Editing a nanobody against a Hyphomicrobiales antibiotic biosynthesis monooxygenase

The target was an antibiotic biosynthesis monooxygenase from Hyphomicrobiales, possibly one domain of it: MSVNVIVQFKALAASLSAFQNIMEAVKVDLPKISGCRGVSVMQDLEDPCRYTLVEVWESQVRHAAHVESLVADGTWASIACHLDTQPSTGYFRTL

The starting nanobody, numbered sequentially rather than by an antibody scheme, was: QVQLQESGGGLVQAGGSLRLSCAASGTTSNIIGMGWYRQAPGKERELVAGIPSNGITNYADSVKGRFTISRDNAKNTVYLQMNSLKPEDTAVYYCAVFTRGSSRRFLVEMYWGQGTQVTVSS

However plausible they seem, all structures and binding effects here were computed, not measured.

The first trial was I56N+R100L+V108L. In the binder's CDR2, I56 grazed target A72; in CDR3, R100 formed a salt bridge with target E68 and V108 rested on target W76. Together the edits helped predicted binding. Binder N56 brushed target S78, L100 lay against target V71, and L108 reached target A80 and P87 as well as W76. Wider hydrophobic contact probably outweighed the lost salt bridge, though no single edit could be credited. This design became the template, the running best on which further edits were made.

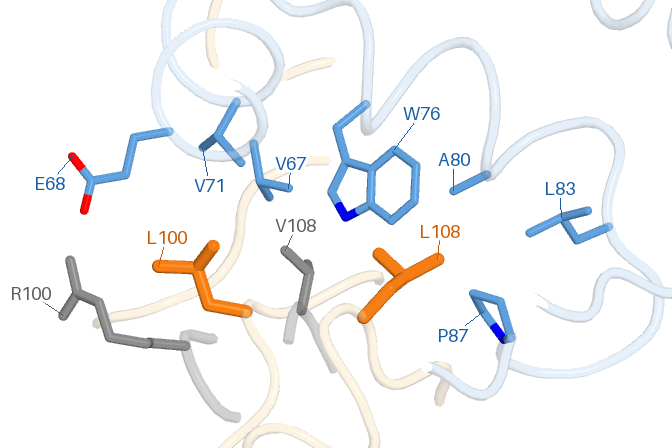
V108L and R100L near target E68, V71, W76, A80 and P87, with old side chains gray, new ones orange and target residues blue. In every panel, a dashed line is a polar contact in that particular model; only those that persist from model to model count as bonds in the text.

Next came G33K+G50D+N56Q. Binder G33 in CDR1 and G50 and N56 in CDR2 made only glancing contact with target A77, C81 and S78, respectively. The model expected binding to fall sharply. No reliable bound arrangement emerged, so there were no new contacts to read. Replacing two glycines with charged residues may have crowded a largely nonpolar target helix.

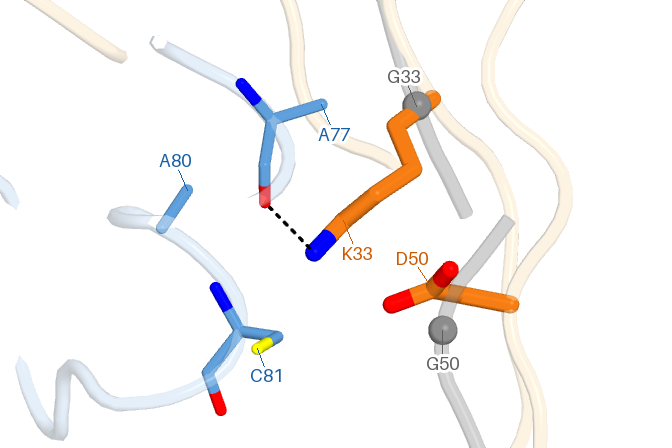
G33K and G50D beside target A77, A80 and C81.

P52V+R105H+L108M changed binder P52, which skimmed target G74, A77 and S78; R105, which shared a backbone hydrogen bond with target T89; and L108, which lay on target W76, A80 and P87. Predicted affinity decreased relative to the template. Binder V52 met target A77, while H105 and M108 kept their predecessors' contacts. Elsewhere, binder I32 left target V71 and binder N54 lost its hydrogen bond to the backbone of target A72. Those losses may have mattered, but could not be traced to one edit.

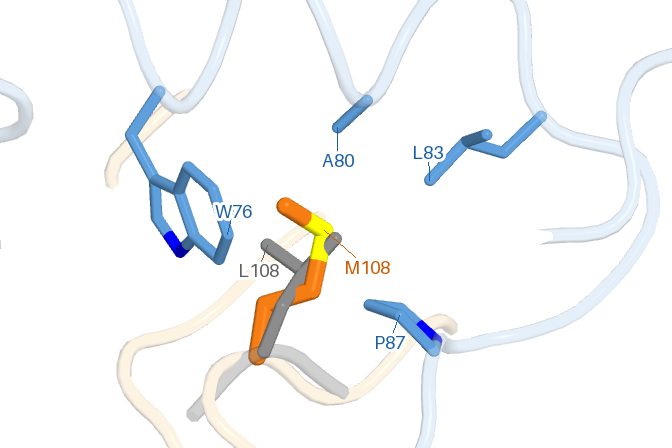
L108M among target W76, A80, L83 and P87.

P52A alone removed the CDR2 proline that lightly touched target G74, A77 and S78. This binder was predicted to underperform the template. It shifted, bringing A52 against target A72. Its framework residues Y37 and R45 gained hydrogen bonds to the target backbone, but Y37 left target L12, and binder I32 left target W76 and A77. The new position apparently gave up more than it gained.

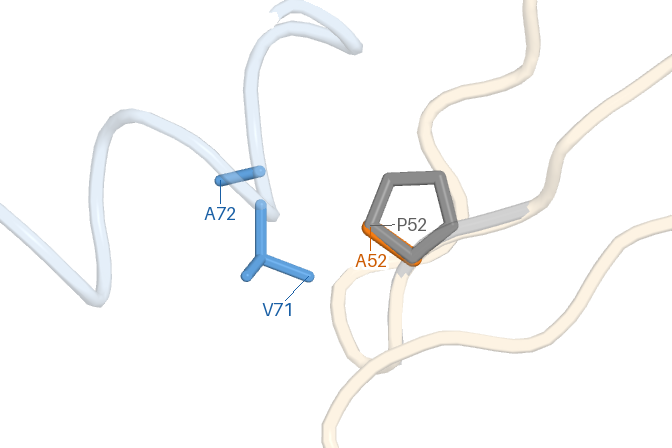
P52A near target V71 and A72, with the old binder laid onto the new pose.

L107P replaced a CDR3 leucine that contacted target V67 and T89 and hydrogen-bonded to target W76 through its own backbone. The edit neither helped nor hurt predicted binding. Proline, which has no backbone NH, settled against target W76, P87, S88 and T89. These contacts perhaps offset the missing bond and a few losses elsewhere. The template kept leucine.

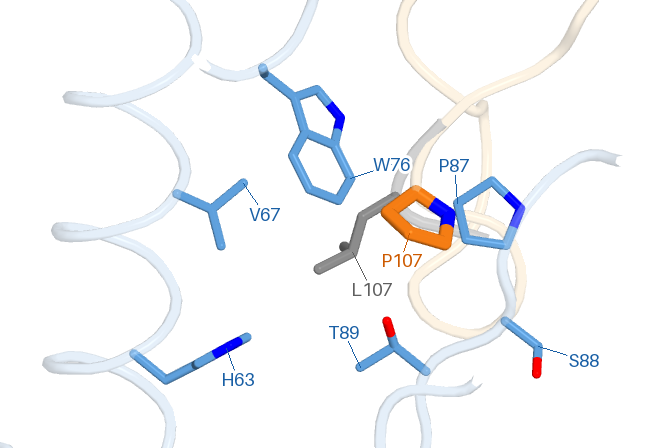
L107P near target V67, W76, P87, S88 and T89.

F98D put an aspartate where a CDR3 phenylalanine had covered A80 and C81 on a target helix. Binding was expected to drop steeply. The model found no convincing complex. As a lone edit, this was informative: a short, charged side chain probably could not replace the ring's nonpolar contact, and would be costly to bury there.

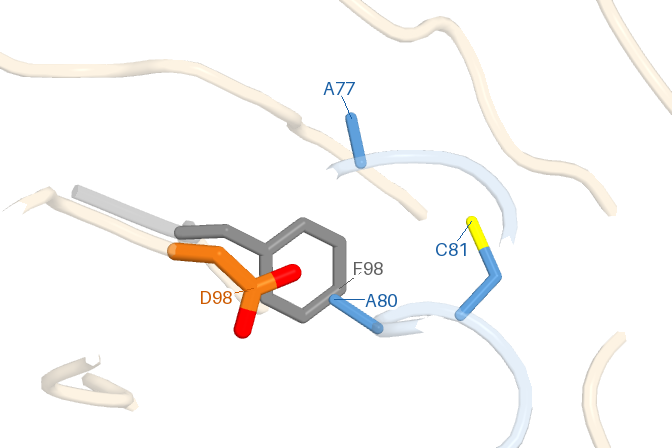
F98D beside target A77, A80 and C81, with the variant laid onto the earlier design's pose.

P52A+R104P+F106D combined the CDR2 alanine with two CDR3 edits. Binder P52 had skimmed target G74, A77 and S78, R104 had leaned on target Q60 and Y91, and F106 on target Q86 and S88. Computed affinity increased, and all three edits entered the template. Binder A52 and P104 touched the target only faintly, and D106 had no stable contact. However, binder N54 and N56 both gained hydrogen bonds to the backbone of target D73, which may have outweighed the contacts lost. Since P52A alone had lowered predicted binding, the gain presumably depended on one or both CDR3 edits.

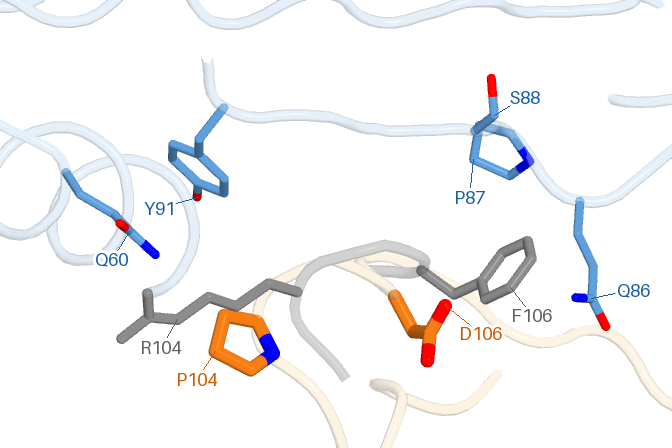
R104P and F106D near target Q60, Q86, S88 and Y91.

T99R changed a CDR3 threonine that had no lasting contact with the target. The variant was predicted to perform like the template and was not kept. Arginine found no partner either, which probably explained why so large a change in size and charge mattered so little.

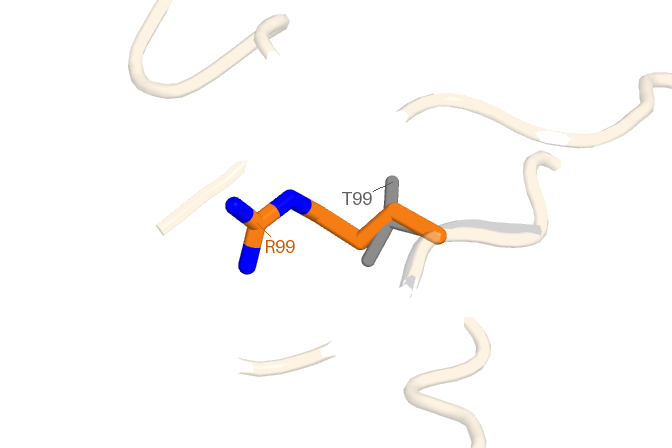
T99R, with no target residue close enough to be drawn.

The trial of I32V+L107F+L108R altered three binder residues that all touched target W76. I32 also met target V71, L107 met target V67 and T89, and L108 met target A80 and P87. The combination badly hurt predicted binding. Binder V32 and F107 both lost W76. Binder R108 gained a hydrogen bond to target T89 but lost A80, and binder M110 lost its backbone bond to target Q86. Uncovering the tryptophan and placing a charge beside it were both plausible causes.

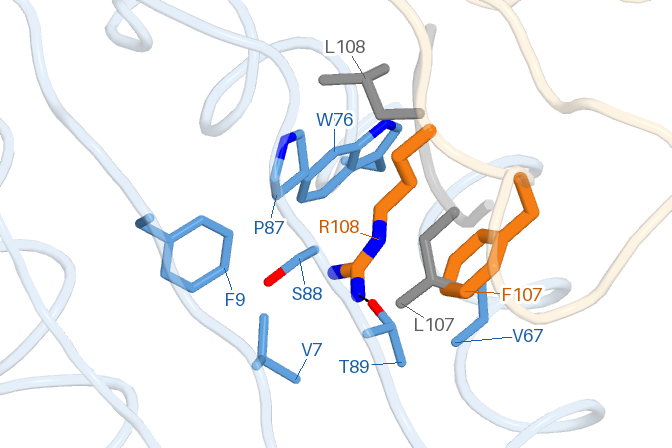
L108R and L107F near target V67, W76, P87 and T89.

In G33P+R105Q+L108I, the outgoing binder residues were G33, just touching target A77; R105, now only brushing target T89 and Y91; and L108, on target W76, A80 and P87. The model expected a large fall in binding. Binder P33 and Q105 remained marginal contacts. I108 kept target W76 but exchanged A80 and P87 for V67 and a backbone bond to Q86, while binder I32 left W76 and binder F98 left target C81. Isoleucine's earlier branch point or proline's constraint on CDR1 could have disturbed the fit.

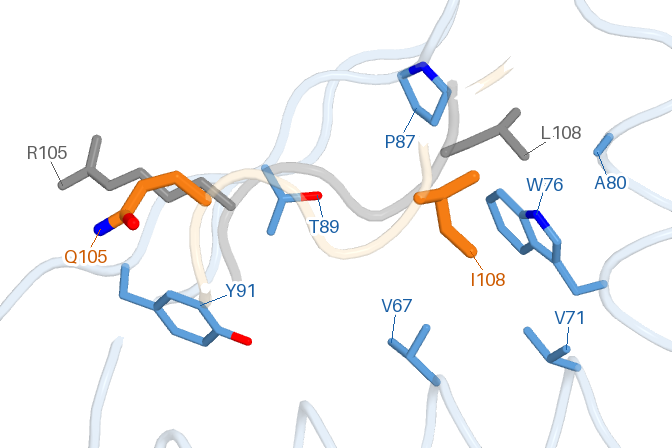
L108I and R105Q near target V67, W76, A80, P87 and T89.

M34A shortened a CDR1 methionine that made no consistent target contact. Predicted affinity rose, and the edit joined the template. Binder A34 itself only grazed target C81, but framework E44 now met target A13, and binder A52 settled on target G74. The benefit seemed indirect, with less bulk perhaps letting the binder sit more snugly.

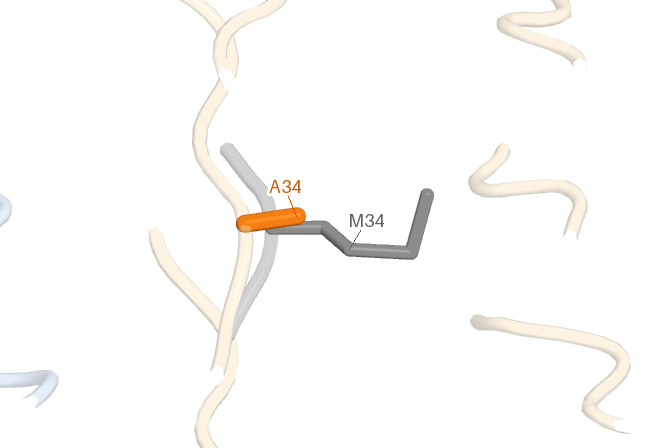
M34A, with no target residue near enough to be drawn.

A52N enlarged the CDR2 alanine that rested on G74 in a target loop. This binder fell short of the template in the predictions. N52 still contacted G74, and small contacts appeared elsewhere, but binder N56 lost its hydrogen bond to the backbone of target D73. The larger, polar side chain may have nudged its neighbor out of place.

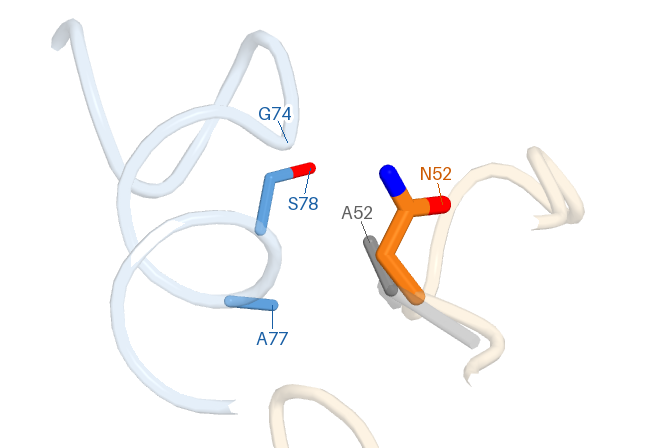
A52N beside target G74, A77 and S78.

A34S+L100R+S102T restored the starting arginine at binder position 100, where leucine lay on target V71. Binder A34 had grazed target C81, and S102 in CDR3 had no regular partner. The edits hurt predicted binding. R100 remade the salt bridge with target E68, while S34 and T102 held no contact. The binder shifted, its I32 leaving target W76 and its Y37 losing target L12 and a hydrogen bond to the backbone of target C81. The salt bridge apparently did not repay these losses.

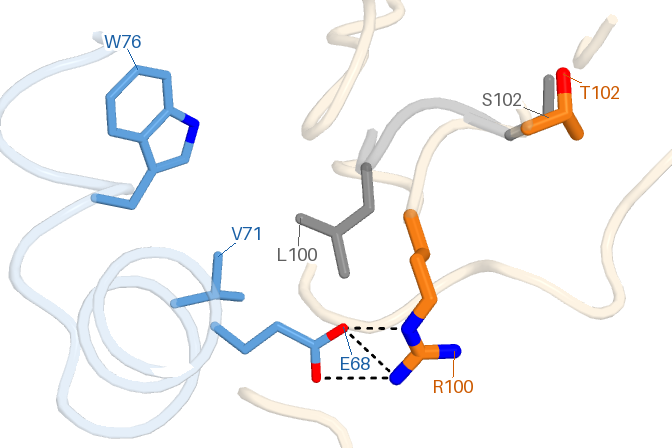
L100R and S102T near target E68, V71 and W76.

M110V replaced a CDR3 methionine that stretched across L83, T85 and Q86 in a target loop and hydrogen-bonded to Q86 through its backbone. Binding was expected to fall a long way. Valine kept that bond but lay against target W76 and A80 instead. The binder moved, again losing the contacts of its I32 with target W76 and its Y37 with target L12 and C81. Methionine's reach into the loop probably helped hold the whole binder in place.

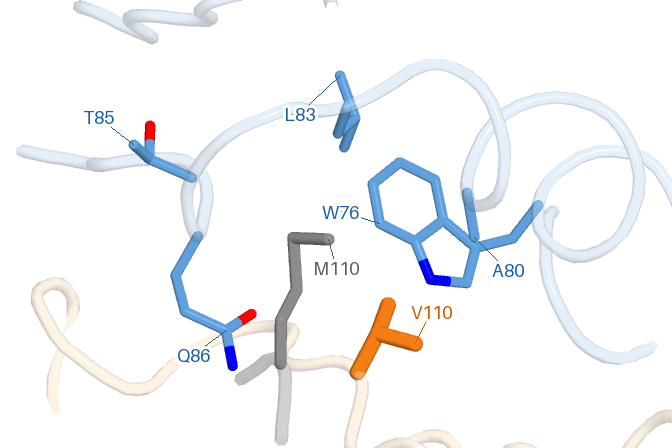
M110V near target W76, A80, L83, T85 and Q86.

L100D exchanged the binder leucine on target V71 for an acid. Modelled affinity decreased greatly relative to the template. D100 found no stable partner, and the binder shifted, with the same losses at its I32 and Y37. Aspartate offered little to a valine and may have been repelled by nearby target E68, which had paired with arginine.

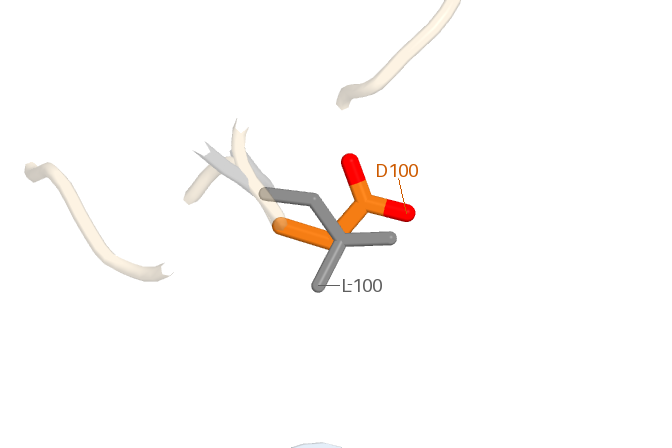
L100D, with the old binder laid onto the new pose and no target residue close enough to be drawn.

T28I+A34S+S102T changed binder T28 in CDR1 and S102 in CDR3, neither in steady contact with the target, and A34, which brushed target C81. The variant was predicted to match the template and was not adopted. I28 and T102 stayed free, and S34 still brushed C81. Because A34S and S102T were tolerated here, L100R was the likeliest cause of the earlier decline with A34S+L100R+S102T.

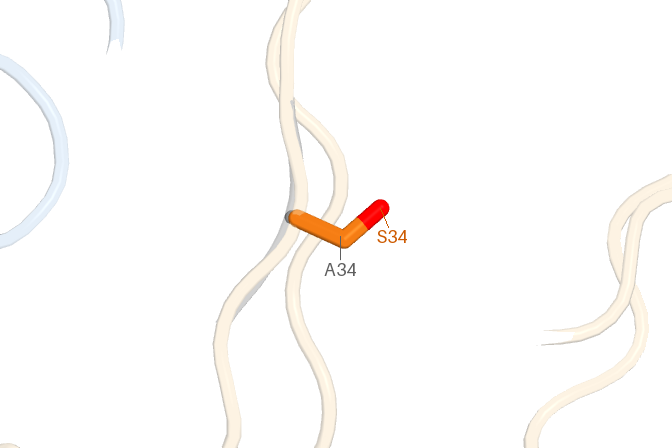
A34S, with no target residue within drawing range.

The best design overall carried M34A+P52A+I56N+R100L+R104P+F106D+V108L. It was predicted to bind far better than the start, with a confidently modelled interface. Its sequence was: QVQLQESGGGLVQAGGSLRLSCAASGTTSNIIGAGWYRQAPGKERELVAGIASNGNTNYADSVKGRFTISRDNAKNTVYLQMNSLKPEDTAVYYCAVFTLGSSPRDLLEMYWGQGTQVTVSS

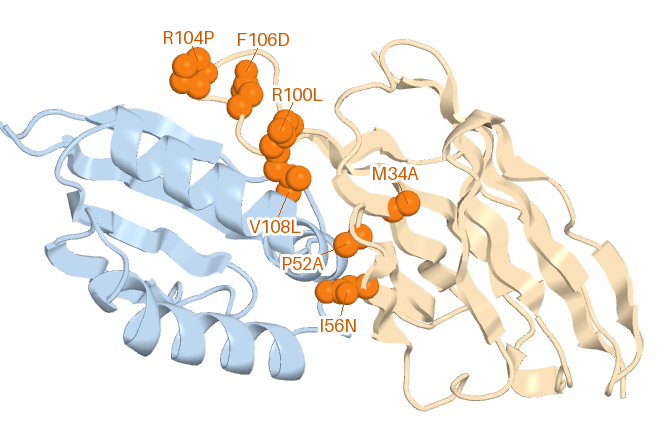
The whole final complex, with the target pale blue, the binder pale orange and side chains that differ from the start as orange spheres.

The predictions favored nonpolar cover for target V71, W76, A80 and C81, and a long side chain reaching the target's L83 to Q86 loop. On the binder, single edits most clearly supported phenylalanine at 98, leucine at 100 and methionine at 110. Isoleucine at 32 and leucine at 108 also seemed preferred around target W76, though they were changed only alongside other residues.

Around that core, the favored binder had a small residue at 34, alanine rather than asparagine at 52, asparagines at 54 and 56 bonding to the backbone of target D73, and framework Y37 against target L12 and C81. Binder positions 28, 99, 102 and 107 tolerated some substitution. The predictions argued against aspartate at binder 98 or 100, valine at 110, and trading the contact with target V71 for a salt bridge to E68. Less certainly, they disfavored arginine at binder 108 and replacing the binder's glycines at 33 and 50.